# Edits to a minibinder against a Halomonas DUF3168 protein

The starting design was a 79-residue minibinder that laid two helices against a DUF3168 domain-containing protein from Halomonas.

Target: MIQVDIYQAIEELAEGRVFALVAPQGTAVPYLVHSLPSRNSDDTIAGMGATRASVQLDAYAHSQLEADQLLEAAIDALDTLDPGELTQLQDYETDTALYRATAELTIWH

Starting binder: SIRKLTENERQQFLQFVRELRASLQKAVAEGDAREIRKLYAFFDHDVGNNAPAFNGDEELLGLYREVKARFEAALAAIN

In silico complex, binder last:
Amino acid sequence: MIQVDIYQAIEELAEGRVFALVAPQGTAVPYLVHSLPSRNSDDTIAGMGATRASVQLDAYAHSQLEADQLLEAAIDALDTLDPGELTQLQDYETDTALYRATAELTIWH
Amino acid sequence: SIRKLTENERQQFLQFVRELRASLQKAVAEGDAREIRKLYAFFDHDVGNNAPAFNGDEELLGLYREVKARFEAALAAIN
């Protein structure tokens, strides 16, 4: 599972506050969420064949600088998965008193 | 208070738990203790921390409990 490989690469960031899809309610900032917003249902078990996964990273913090720094650390950690394409979206929604930095990247495995 | 999952989040958790079940079955068949522990770390942390939100969803909760029991058996077998 690509999700497990992603988690293993980033699990120590934000003092372990790293989650798939949804962070638990009450999670302290900073924290990091990873998701597969455009993943096909046929994502393969590792070693069964090459599939393309679009991976989204969302970093949340009390400041935009902290969110950006966490996101960059996560992108750097994912270099071990040899990502093929990186698209960064700057999103500064302040609706919940949390800053968010978002990146999307492609991983083949 | 426990946040309720959206239908999209619910479907993605169902997919994750099904994929973990399949990956665990393969790791057990291969005797791959390192892979079992790796899969469990993700299952326990990322799925397990959201398990309170599964209450009232018999399909998701039932699948989660099944796979949790399979992980417990696999971990006991590899010490």

Binding was never measured, so every structure and outcome here is a computed prediction.

On binder helix 1, Gln12, Phe13 and Phe16 gathered around target Leu21, while binder Glu19 and Leu20 met target Met1. Helix 2 set Phe42, His45 and Asp46 against target Tyr7, and hydrogen bonded to the target's backbone between Gly16 and Val22. The binder's N-terminal loop reached target Gln25. Each mutant below was built on, and compared with, the best design so far, called the working design.

## Gln12Arg and Glu19Phe

In the Gln12Arg and Glu19Phe mutant, predicted recognition of the target was far poorer. Binder Gln12 had rested on target Leu21, and binder Glu19 had touched target Met1 and formed a salt bridge with Arg39. The mutant could not be placed reliably, and this pair alone could not show which edit was responsible.

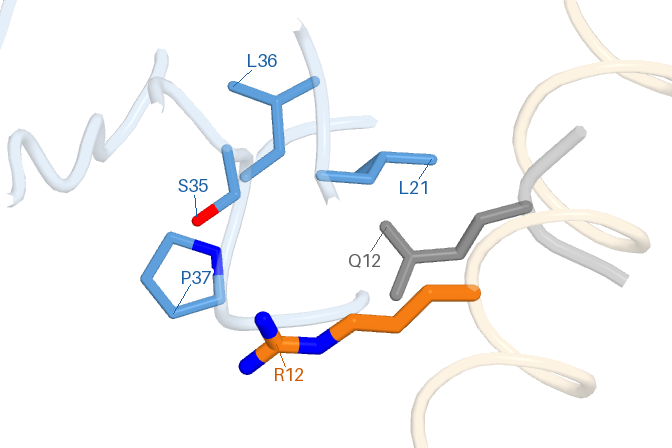
Gln12Arg, with the old side chain gray, the new one orange, and target Leu21, Ser35, Leu36 and Pro37 blue. Here and below, any dashes link polar atoms that lie close in one sampled model; the text follows the consensus of the predictions, so the two can differ.

## Asp46Asn

Asp46Asn was predicted to make a tighter binder. The amide kept the contacts with target Tyr7 and Ala20, including the hydrogen bond to the Ala20 backbone, though those with Phe19 and His34 dropped out of this model. A neutral group probably costs less to bury here than a carboxylate. This mutant became the working design.

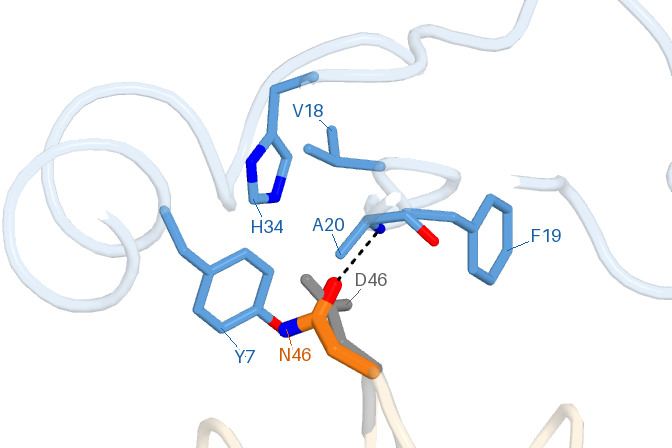
Asp46Asn among target Tyr7, Phe19, Ala20 and His34.

## Gln12Arg

Following Gln12Arg alone, the binder was expected to bind about as strongly as before. Arginine stayed on target Leu21 and added a hydrogen bond to the Leu36 backbone, without evident benefit, so it was not kept. That pointed to Glu19Phe as the likelier cause of the earlier loss.

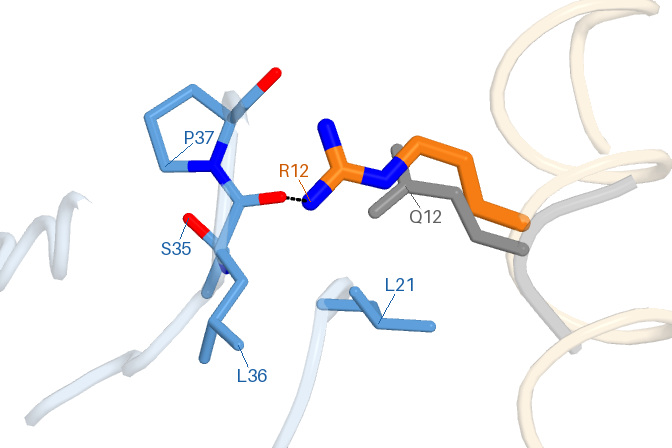
Gln12Arg beside target Leu21 and Leu36.

## Lys38Ile

Lys38Ile produced roughly equivalent modelled binding. Lysine had touched target Val4, hydrogen bonded to Gln8 and formed a salt bridge with Asp5, whereas isoleucine only grazed Val4 and Gln8. The salt bridge was apparently worth little, as is common when water competes for the charges. The edit was set aside.

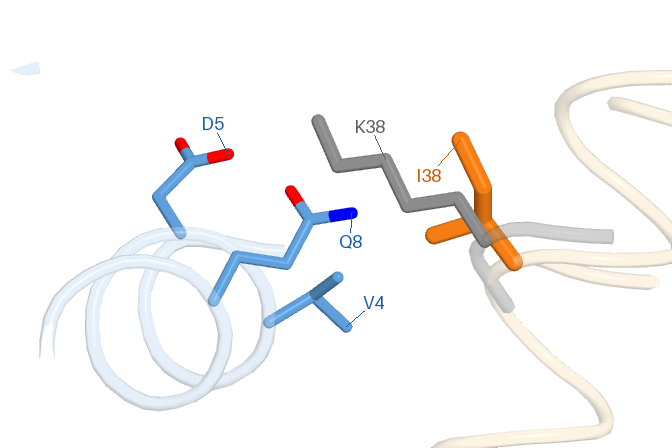
Lys38Ile near target Val4, Asp5 and Gln8.

## Glu19Leu and Phe42Ile

With Glu19Leu and Phe42Ile, computed recognition was far poorer than in the working design. The edits removed a carboxylate that bonded to target Gln3 and Arg39, and a ring that lay against target Gln3, Val4, Tyr7 and His34. No trustworthy arrangement of the complex emerged, and either loss could have mattered.

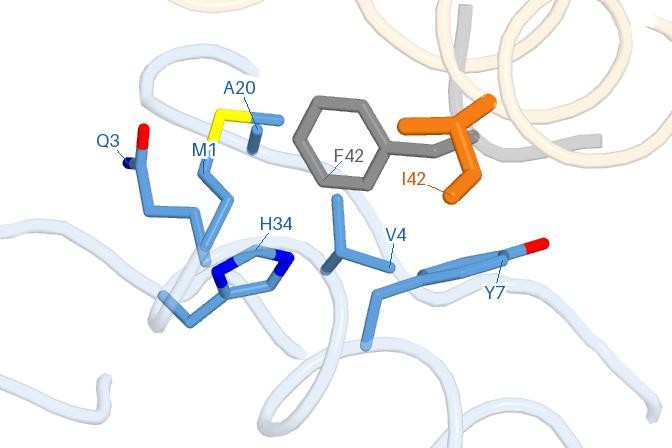
Phe42Ile with target Gln3, Val4, Tyr7 and His34.

## Gln12Ser

Gln12Ser left predicted binding on par with the working design and was not carried forward. Serine still reached target Leu21. Since glutamine, arginine and serine fared alike, side-chain length and charge seemed to matter little here.

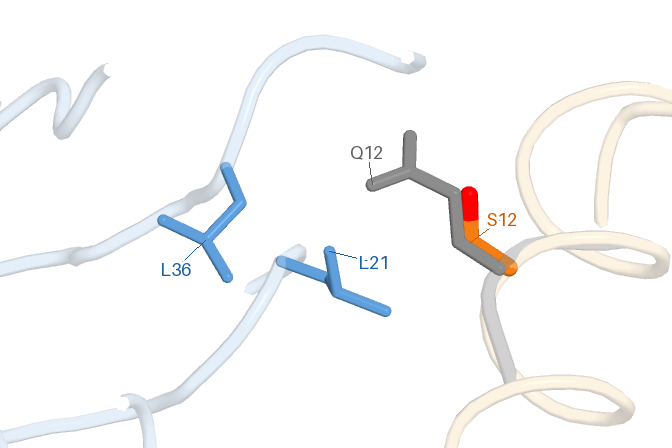
Gln12Ser next to target Leu21 and Leu36.

## Ala53Tyr

After Ala53Tyr, the binder was predicted to bind far more strongly. Alanine had made no lasting contact, but tyrosine lay against target Val22 and hydrogen bonded to the Ala23 backbone. Binder Ile2 and Asn50 also gained contacts with target Gln25 and Pro24, respectively. The longer side chain plausibly secured this target loop, and it joined the working design.

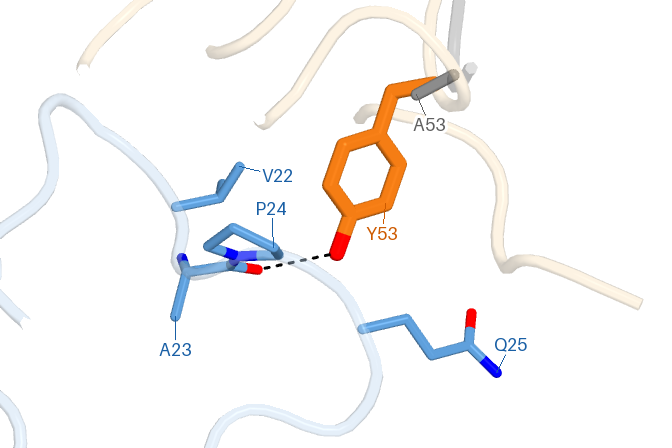
Ala53Tyr by target Val22, Ala23, Pro24 and Gln25.

## Leu20Trp

Leu20Trp gave much looser computed binding and was dropped. Tryptophan touched target Met1 as leucine had, but binder Lys38 lost its packing against target Val4 and Gln8 and its salt bridge to Asp5. Because Lys38Ile had been tolerated, those losses may have been a symptom of the bulky ring disturbing the fit.

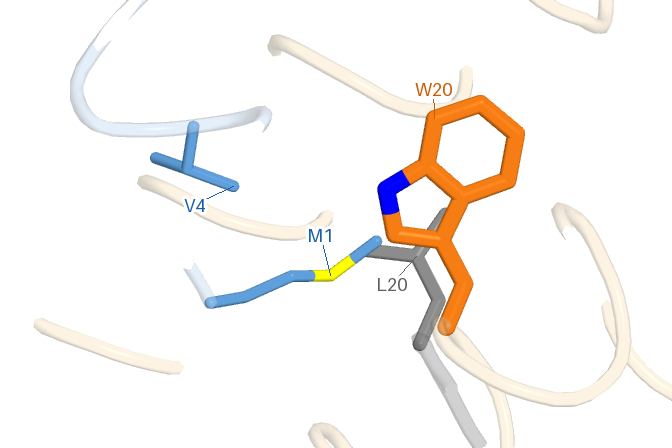
Leu20Trp near target Met1 and Val4.

## Tyr53Gln

In the Tyr53Gln mutant, modelled recognition was poorer. Glutamine gave up the contact with target Val22 and the bond to Ala23, and merely brushed Pro24 and Gln25. The binder's Ile2 and Asn50 contacts that had arrived with tyrosine also disappeared, suggesting that the ring supported them. Tyrosine stayed.

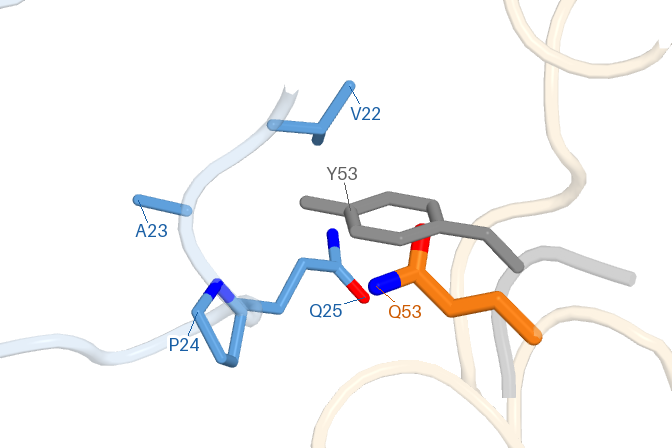
Tyr53Gln alongside target Val22 through Gln25.

## Glu19Trp

Glu19Trp was predicted to make a far looser binder. Tryptophan touched target Met1 and Val4 but replaced neither the hydrogen bond to Gln3 nor the salt bridge to Arg39, and binder Leu20 came off target Met1. Glutamate was retained. Every mutant lacking it had fared badly, consistent with a need for its polar contacts.

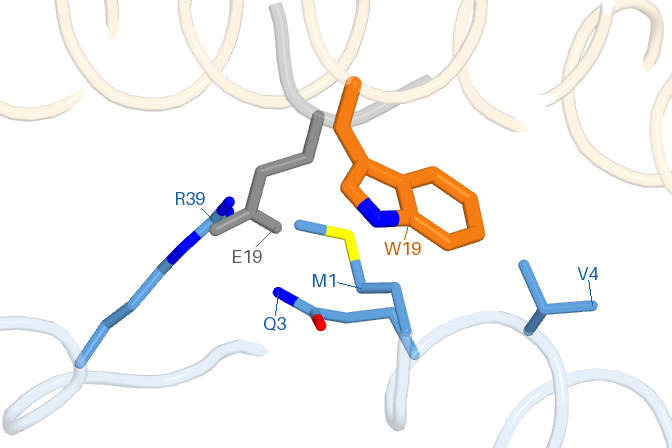
Glu19Trp among target Met1, Gln3, Val4 and Arg39.

## Phe16Ile and Lys38Asp

Following Phe16Ile and Lys38Asp, expected binding was far stronger, and both entered the working design. Isoleucine kept target Leu21 but gave up Gln3 and Ala20. Aspartate kept only the hydrogen bond to target Gln8, and binder Leu39 newly reached target Met1. These mostly reduced contacts did not explain the gain, and neither edit could be credited separately.

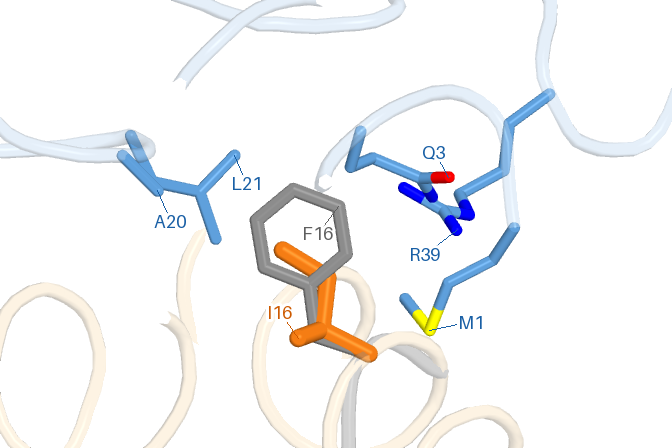
Phe16Ile with target Gln3, Ala20 and Leu21.

## Ile16Lys and Tyr53Lys

Ile16Lys with Tyr53Lys produced far looser predicted binding, and neither was kept. Binder Lys16 touched target Gln3, Ala20 and Leu21 and hydrogen bonded to Gln3. Binder Lys53 reproduced the tyrosine's contacts, although Ile2 left target Gln25. Partly burying positive charge may have cost more than the contacts repaid, at either position or both.

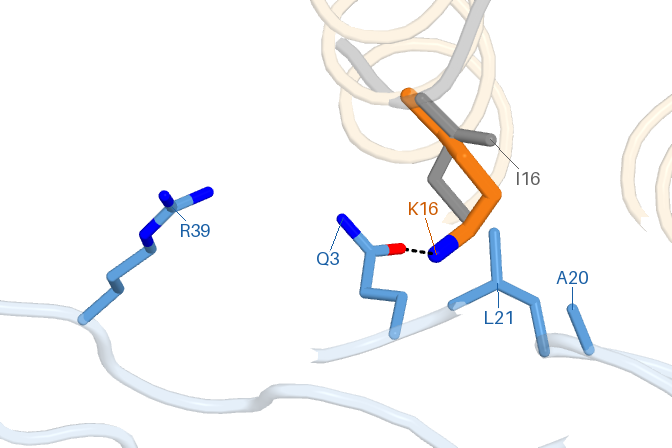
Ile16Lys near target Gln3, Ala20, Leu21 and Arg39.

## Arg3Leu

With Arg3Leu, computed recognition was poorer, so arginine remained. It had only skimmed target Val22 and Gln25. Leucine settled against Gln25, but binder Ser1 lost its backbone hydrogen bond to that residue and binder Ile2 lost its contact too. The new packing seemingly came at the expense of its neighbours.

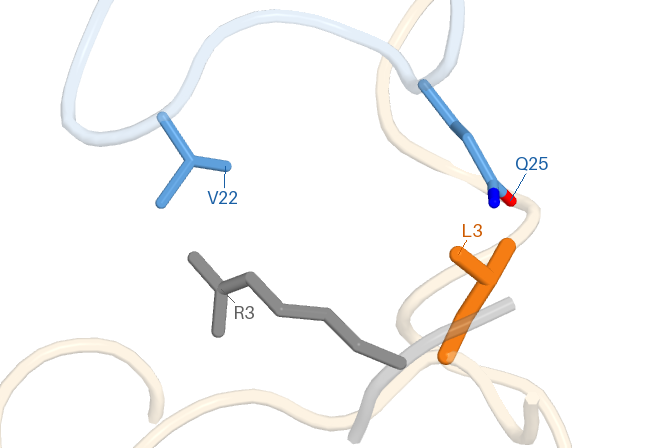
Arg3Leu beside target Val22 and Gln25.

## Phe13Leu and Phe42Leu

Phe13Leu with Phe42Leu was modelled as a much looser binder and was discarded. Binder Leu13 held target Leu21 but lost Val22, while binder Leu42 traded target His34 for Met1. The binder's Ser1 and Ile2 let go of target Gln25, and its Asn46 left target Tyr7. One or both rings probably helped to seat the helices.

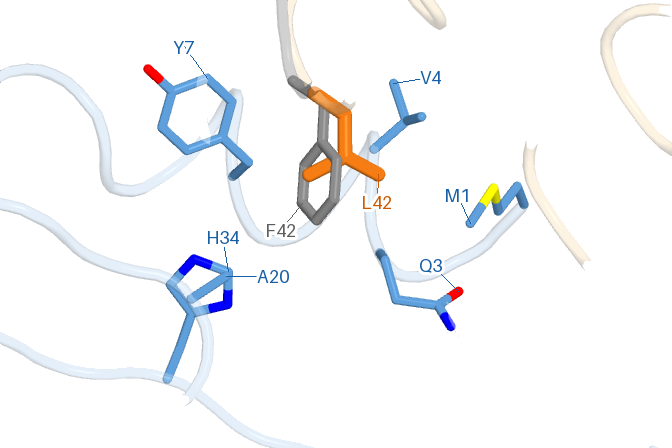
Phe42Leu among target Met1, Gln3, Val4, Tyr7 and His34.

## Ile2Leu

After Ile2Leu, the binder was expected to bind about as well as before. Both isomers rested on target Gln25, and the loss of binder Leu39's contact with target Met1 carried no clear cost. The working design was unchanged.

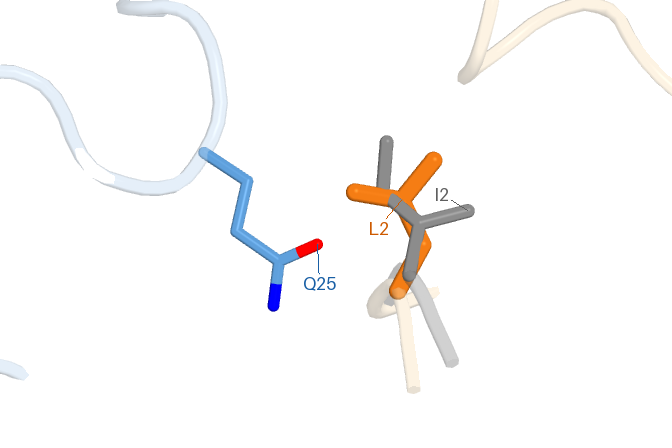
Ile2Leu next to target Gln25.

## Asn46Leu

Asn46Leu gave far looser predicted binding and was not adopted. In the working design, asparagine touched target Tyr7 and hydrogen bonded to both His34 and the Ala20 backbone. Leucine, similar in size but unable to form those bonds, hardly met Ala20. It probably left the target's polar groups without partners.

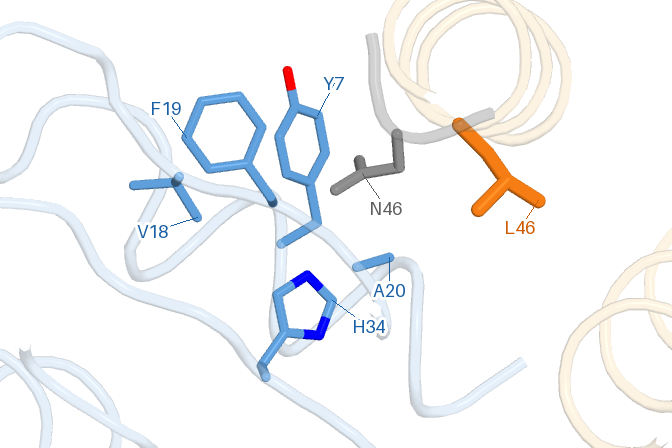
Asn46Leu by target Tyr7, Ala20 and His34.

## Asn46Asp

In the Asn46Asp mutant, modelled recognition was far poorer, so asparagine stayed. Aspartate bonded to the same target partners and also touched Phe19, while binder Leu39 lost target Met1. The contacts hardly accounted for so large a drop, which again suggested a penalty for burying charge.

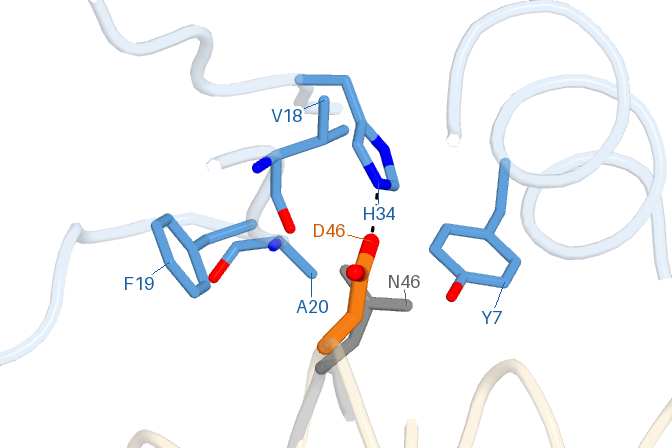
Asn46Asp with target Tyr7, Phe19, Ala20 and His34.

## Asp46Asn, Ala53Tyr, Phe16Ile and Lys38Asp together

The best design overall carried these four edits. It was predicted to bind far better than the start, with a confidently modelled interface.

Final binder: SIRKLTENERQQFLQIVRELRASLQKAVAEGDAREIRDLYAFFDHNVGNNAPYFNGDEELLGLYREVKARFEAALAAIN

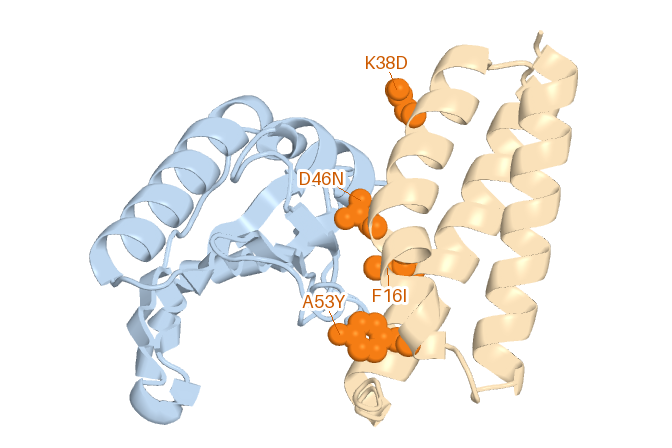
The final complex, with the target pale blue, the binder pale orange and side chains that differ from the start as orange spheres.

## What this target wants from a binder

The predictions favored a neutral amide at binder position 46, facing target His34 and the Ala20 backbone, over either an acid or a hydrophobe. They favored tyrosine at binder position 53, covering target Val22 and bonding to the Ala23 backbone, and glutamate at binder position 19, pairing with target Gln3 and Arg39.

On the evidence of paired edits only, they also favored the binder's Ile16 with Asp38, keeping its Phe13 and Phe42 against target Leu21 and Tyr7, and avoiding lysines at positions 16 and 53 together. Binder positions 2, 12 and 38 tolerated the single edits tried, whereas tryptophan at 19 or 20, glutamine at 53 and leucine at 3 were disfavored. Extra contacts alone were a poor guide to predicted binding, which seemed to depend more on matching each side chain's size and charge to its site.